Mutating a minibinder against an ABM domain-containing protein

The target is a bacterial ABM domain-containing protein.

Target sequence: MYIVNVPIQIKEGFKEQFVAGIKENASHAQNDESGCLQFNVIQDSNDSNRIWVYEVYKDEAAFAAHQQSPHYLKFRGMSDEWRADTSAQGAGRGCANIWPPDDDWS

Starting binder sequence: QLPPVSAESVREVLRELEAIFAKLGPGKLAELERAAEEAPDPESAAQAMMLVFSDNAKYISDEDFYGLIDRVRENNPEVLESFIRSNEADSDQ

Backbone model:
Amino acid sequence: MYIVNVPIQIKEGFKEQFVAGIKENASHAQNDESGCLQFNVIQDSNDSNRIWVYEVYKDEAAFAAHQQSPHYLKFRGMSDEWRADTSAQGAGRGCANIWPPDDDWS
Amino acid sequence: QLPPVSAESVREVLRELEAIFAKLGPGKLAELERAAEEAPDPESAAQAMMLVFSDNAKYISDEDFYGLIDRVRENNPEVLESFIRSNEADSDQ
């Protein structure tokens, strides 16, 4: 599996738009991408303008297909001006699953 | 293996983008055409015009946006790859 586990800092005043957009992107990923196994959008309880995304892809090629998808590219185009700081996002990209074993996942 | 971005591919993708941007009005169409024209080489032109397209995503219908991406992926995949590569650096920082 290829896992993305990253925080997103949302610029003050843009939270409603960002959350609506990423929910739509997540819905398309789950419905239209056979290689997207999970896409969670998670509220950081310590910072109302920080969310986390937890995404699980079958493999790296499935994640690459997500990045080429129209729904991702449209969300990315709309949301760039809503992001405050993106410096931490690379740290959680391309994580591997240790537990539960890959076979136990849906 | 994808070919390098060519002037022909830039023209093909620009033509499709012009059809979409004509719906947005003459100011937006001029912005697109200027981005492609001012670029020093085909790859820079592809990146610049796709960035203008992406920056105007909120004004473009899902049908037009999704259709454009699907056709570029099918017909000019090197343009899409070049744009994603340039755009990914901004995301990862």

All structures and changes in binding described here are predictions, not measurements.

What happens when the binder takes Ala7→Ser + Asn87→Gly + Gln93→Phe, at three positions with no steady hold on the target? The combination is predicted to be harmless but no better, so the starting design remains the baseline. Phe93 settles against target Ile8, Ile22, Tyr72, Phe75, Arg76 and Arg83, while binder Asp92 loses its salt bridge to target Arg93. Gain and loss may cancel.

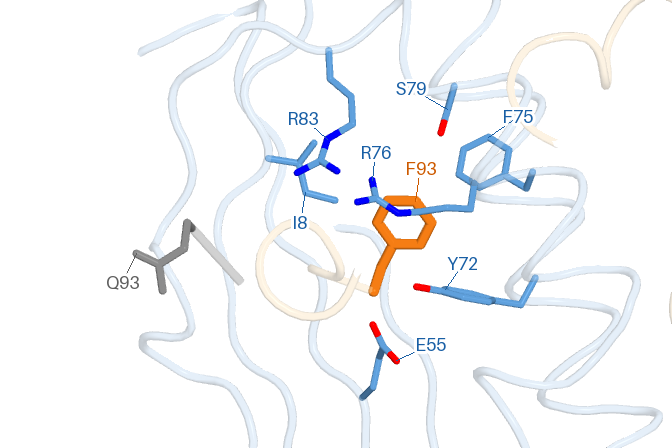
Gln93→Phe with the old binder overlaid on the new pose, showing the old side chain in gray, the new in orange, and target residues including Ile8, Tyr72 and Phe75 in blue. Throughout, dashed lines are the polar contacts of just the one model drawn; the description keeps to bonds found in a majority of the models.

What about Arg73→Gln, where the arginine in binder helix 4 hydrogen-bonds to the backbone of target Gln68? This is predicted to be very harmful and is dropped. No reliable bound structure emerges, so it is unclear whether the arginine's reach, charge or hydrogen bond matters.

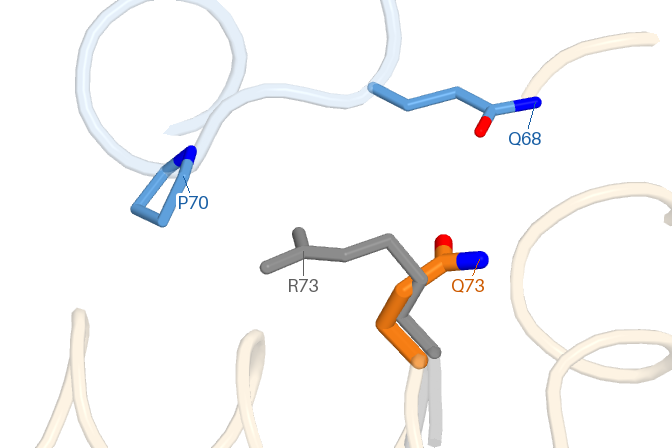
Arg73→Gln beside target Gln68 and Pro70.

How does Ser54→Gln fare, in binder helix 3, where serine only grazes target Leu73, Gly77 and Met78? Predicted to be helpful, it enters the baseline. Gln54 hydrogen-bonds to the Leu73 backbone and rests on Gly77, suggesting that the longer polar side chain spans a gap serine cannot.

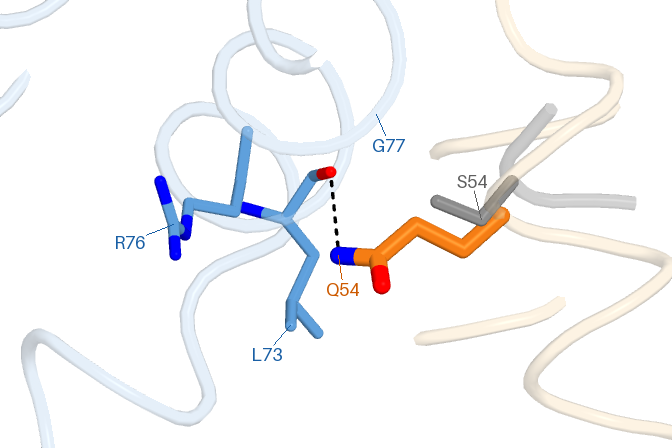
Ser54→Gln with target Leu73, Arg76 and Gly77.

What follows from Phe65→Tyr + Leu80→Lys + Ile84→Phe? On the target, the phenylalanine touches Leu73 and Lys74, the leucine Gln68, and the isoleucine Gln67 and Leu73. The candidate is predicted to be severely harmful, with no dependable binding position, and is set aside. An added hydroxyl, charge or bulky ring could each upset close packing.

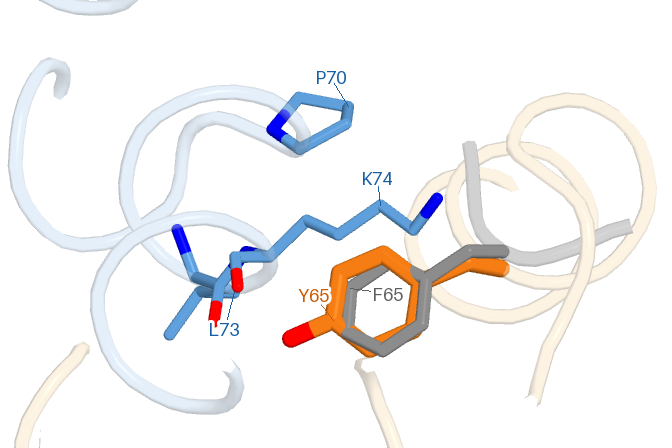
Phe65→Tyr overlaid on the earlier pose, near target Pro70, Leu73 and Lys74.

And Ala57→Met + Lys58→Trp + Tyr66→Phe? The alanine lies against target Lys74 and Gly77, the lysine forms a salt bridge with target Glu81, and the tyrosine covers target Pro70, His71 and Lys74. Together the mutations are predicted to be very harmful, and the baseline stands. Without a credible complex, crowding at position 57 and loss of the charge pair are only possible explanations.

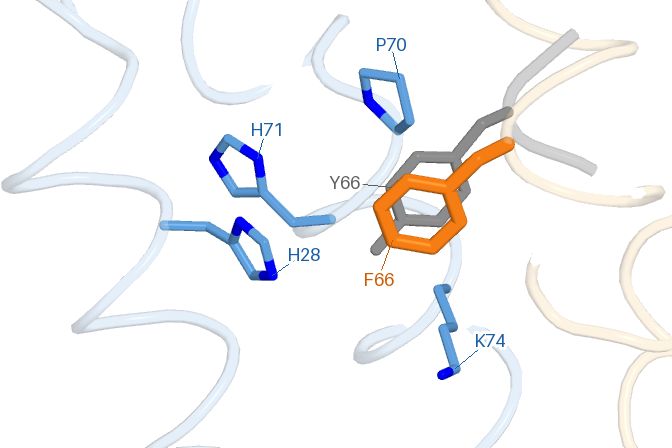
Tyr66→Phe among target His28, Pro70, His71 and Lys74.

Does Asn87→Gln + Asp92→Phe matter, when neither residue steadily contacts the target in this baseline? The predicted effect is neutral, and the pair is not kept. Gln87 brushes target Leu73 and Arg76, and Phe92 brushes target Arg83, probably too lightly to add much.

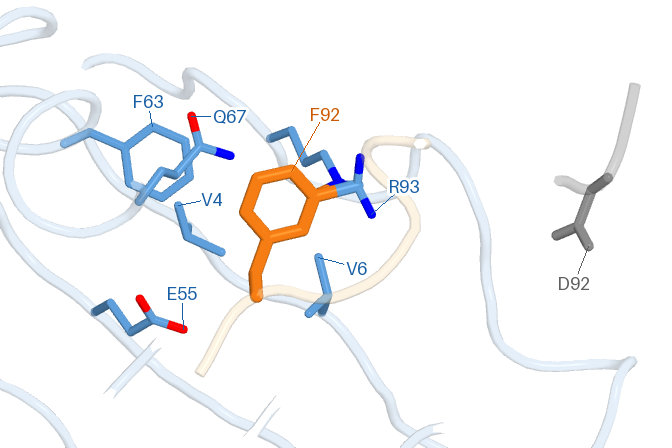
Asp92→Phe with the old binder overlaid on the new pose, alongside target residues including Val6, Phe63 and Arg93.

What does Gln54→Phe do to the residue that bonds to the target's Leu73 backbone and rests on Gly77? It is predicted to be highly harmful and is discarded. The binder finds no convincing placement. A rigid ring lacking a hydrogen-bond donor may fit poorly against this stretch of target helix.

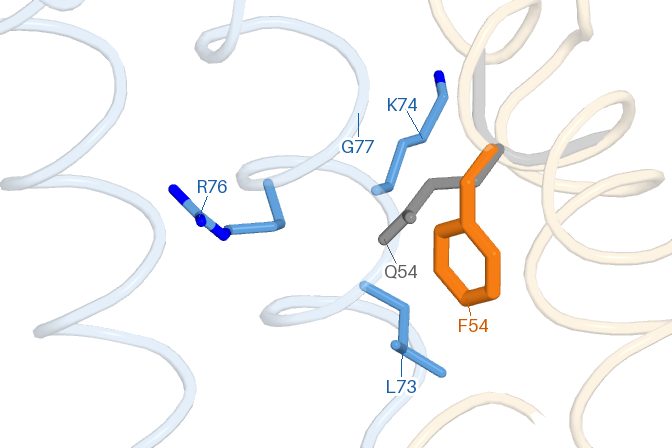
Gln54→Phe overlaid on the earlier pose, by target Leu73, Lys74, Arg76 and Gly77.

What of Gln54→Met + Leu80→His, changing that same glutamine and the leucine against target Gln68? This candidate is also predicted to be very harmful, leaving the baseline as it is. Its bound arrangement is uncertain. Methionine has glutamine's reach without its polar tip, but the histidine could equally be responsible.

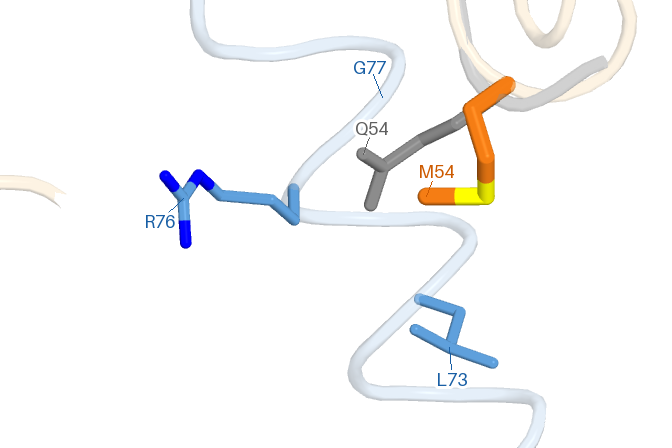
Gln54→Met near target Leu73, Arg76 and Gly77.

How does the binder respond to Asp70→Leu + Ile84→Arg? The aspartate skims target Pro70, and the isoleucine touches target Gln67 and Leu73. The pair is predicted to be helpful and is carried forward. Leu70 gives Pro70 a nonpolar partner, while Arg84 lies along target Ala64, Gln67 and Gln68 and hydrogen-bonds to Gln67. Either could explain the gain. Binder Phe83 also meets target Leu73, and binder Glu81 bonds to target Gln68 as binder Arg73 lets go, so that earlier bond appears dispensable here.

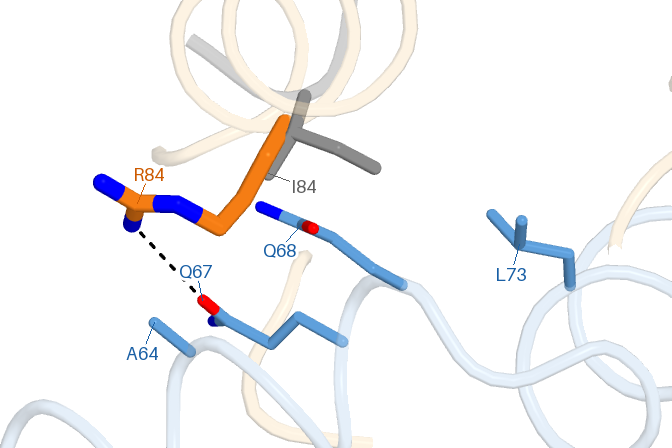
Ile84→Arg with target Ala64, Gln67, Gln68 and Leu73.

What if Glu81→Thr + Arg84→Lys replaces the residues bonding to target Gln68 and Gln67? The prediction is that this is harmful, so neither stays. Thr81 hardly reaches Gln68, and Lys84 has no lasting contact. Losing both hydrogen bonds and the arginine's packing is the likely cost.

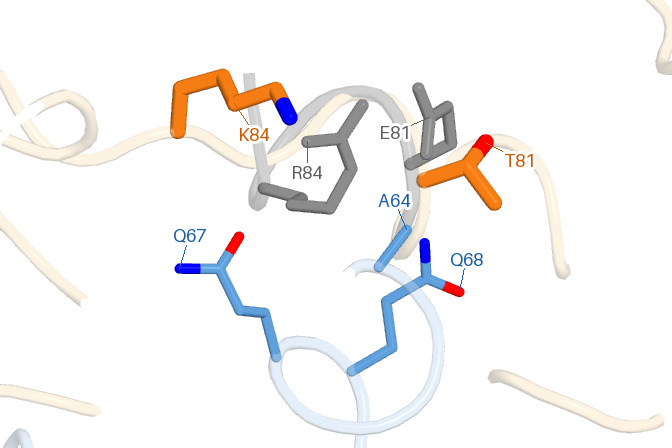
Glu81→Thr + Arg84→Lys facing target Ala64, Gln67 and Gln68.

Where does Gln54→Arg lead, given the glutamine's contacts with target Leu73 and Gly77? It is predicted to be harmless, without advantage, and glutamine stays. Arg54 leans on both residues and forms a salt bridge with target Asp80, but sits near the target's positively charged Arg76. Repulsion and the lost backbone bond may offset the new attraction.

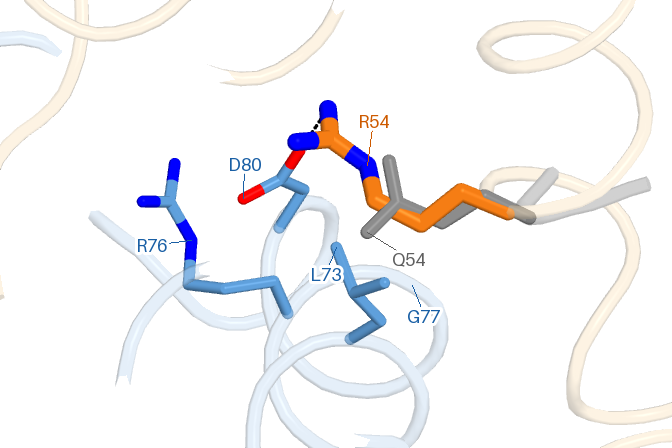
Gln54→Arg amid target Leu73, Arg76, Gly77 and Asp80.

What comes of Asp90→Pro + Ser91→Pro + Asp92→Glu near the binder's end? The Asp90 backbone bonds to target Arg76, the serine bonds to target Gln67, and Asp92 touches target Val6. Predicted binding is about unchanged, as is the baseline. Pro91 now rests on Val6 and the backbone of binder Asn87 takes up Arg76, perhaps compensating for the faint contacts of Pro90 and Glu92.

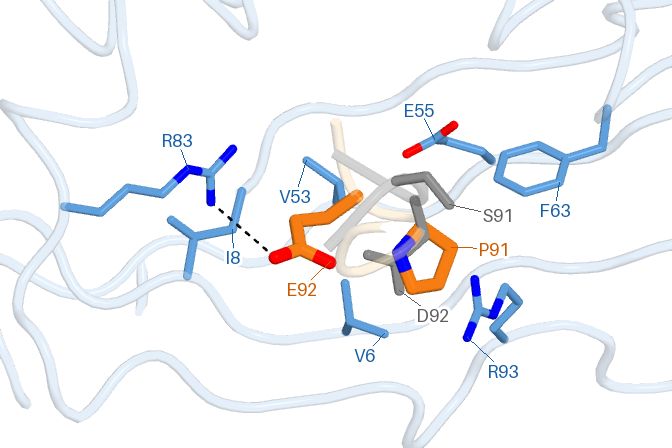
Ser91→Pro + Asp92→Glu with target residues including Val6, Val53 and Glu55.

How about Phe65→Arg + Arg84→Lys, altering the ring on target Leu73 and Lys74 and the arginine along target Ala64, Gln67 and Gln68? The pair is predicted to be severely harmful and is rejected. No trustworthy complex results. Trading a nonpolar ring for a positive charge beside Lys74 is a plausible cause, though the mutation at 84 may contribute.

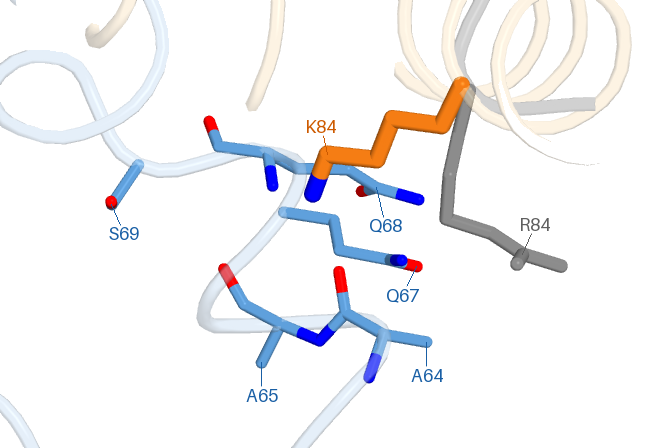
Arg84→Lys overlaid on the earlier pose, near target residues including Ala64, Gln67 and Gln68.

What is the effect of Arg84→Met + Ser91→Asp, where both old residues hydrogen-bond to target Gln67? It is predicted to be harmful, and the baseline holds. Met84 still touches target Gln67 and Gln68 but makes no hydrogen bond, Asp91 disengages, and binder Phe83 leaves target Leu73. The missing bonds to Gln67 may account for the decline.

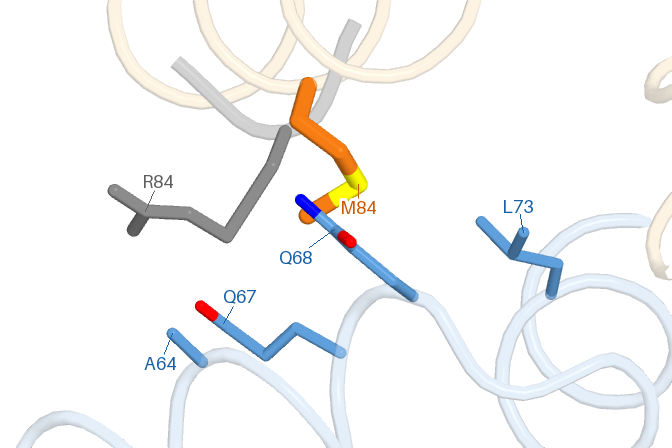
Arg84→Met beside target Ala64, Gln67, Gln68 and Leu73.

And Asn87→Glu + Ser91→Gln, where only the serine has a steady partner, target Gln67? This candidate is predicted to be harmless, but offers no gain and is not adopted. Glu87 stays free, and Gln91 merely skims target Tyr72, Arg76, Gln89 and Arg93. The serine's bonds therefore seem expendable, which hints that position 84 mattered more in the previous candidate.

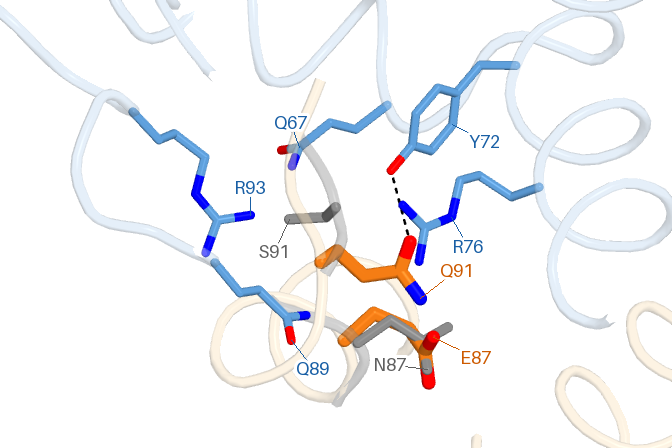
Asn87→Glu + Ser91→Gln with target Gln67, Tyr72, Arg76, Gln89 and Arg93.

What does Asp90→Ser + Ser91→Phe + Asp92→Phe bring, at residues touching target Arg76, Gln67 and Val6 respectively? The trio is predicted to be helpful and joins the baseline. Ser90 hydrogen-bonds to Arg76. Phe91 nestles against target Val6, Ile8, Arg76 and Arg83, and Phe92 against target Val6, Ala88, Ala91 and Arg93. Covering these nonpolar strand and loop surfaces probably outweighs losses elsewhere, including binder Gln54's hydrogen bond. No single mutation can be credited, and Phe92 brought no gain in an earlier combination.

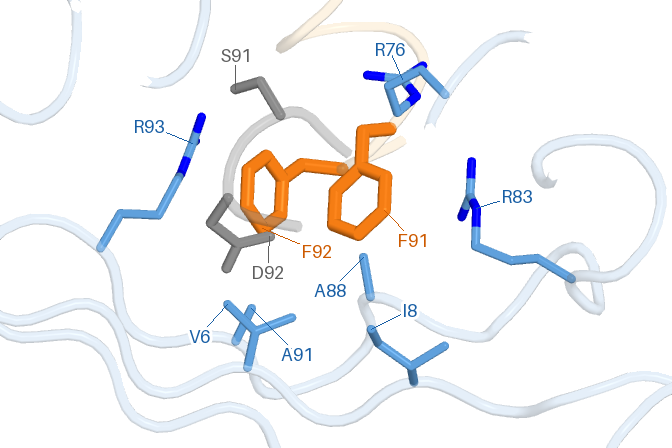
Ser91→Phe + Asp92→Phe with the old binder overlaid on the new pose, among target residues including Val6, Ile8, Ala88 and Ala91.

What happens with Phe83→Ile, where the ring rests on target Leu73? The mutation is predicted to be harmful, and phenylalanine stays. Ile83 scarcely reaches Leu73, and binder Gln54, Ala57 and Lys58 lose packing against target Arg76, Gly77 and Met78. The larger ring may help seat the whole binder.

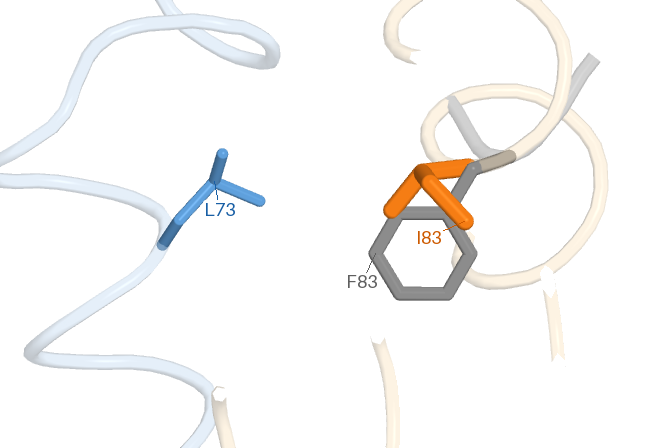
Phe83→Ile next to target Leu73.

The best design carries Ser54→Gln + Asp70→Leu + Ile84→Arg + Asp90→Ser + Ser91→Phe + Asp92→Phe. It is predicted to bind far better than the start, with a confidently modelled interface.

Its sequence: QLPPVSAESVREVLRELEAIFAKLGPGKLAELERAAEEAPDPESAAQAMMLVFQDNAKYISDEDFYGLILRVRENNPEVLESFRRSNEASFFQ

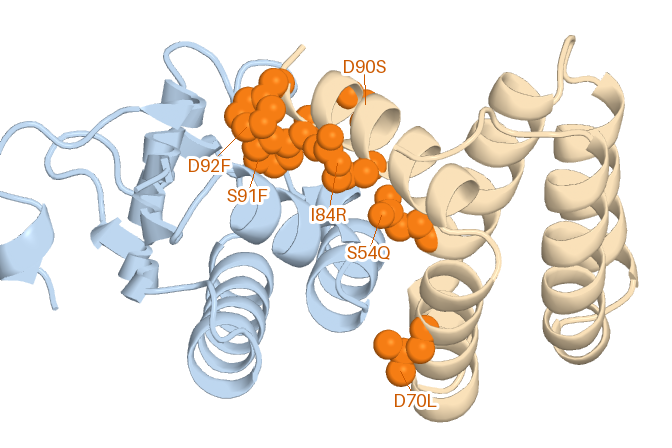
The final complex, with the target pale blue, the binder pale orange, and side chains that differ from the start as orange spheres.

What does this target want from a binder? The predictions favor nonpolar cover for the target helix around Pro70, Leu73 and Lys74, supplied by binder Phe65, Tyr66, Ile69, Leu70 and Phe83, with binder Asp62 pairing with the lysine. They favor a long polar side chain, glutamine or arginine, at binder position 54, and binder Glu81 and Arg84 for hydrogen bonds to target Gln68 and Gln67. The binder's end tolerates variety but does best with Ser90 and two phenylalanines reaching toward target Val6 and its neighbors.

The predictions disfavor phenylalanine at binder position 54, glutamine at 73 and isoleucine at 83. Less certainly, since these mutations came in groups, they argue against positive charge at 65 or 80, bulk at 57 and 58, and lysine or methionine in place of Arg84.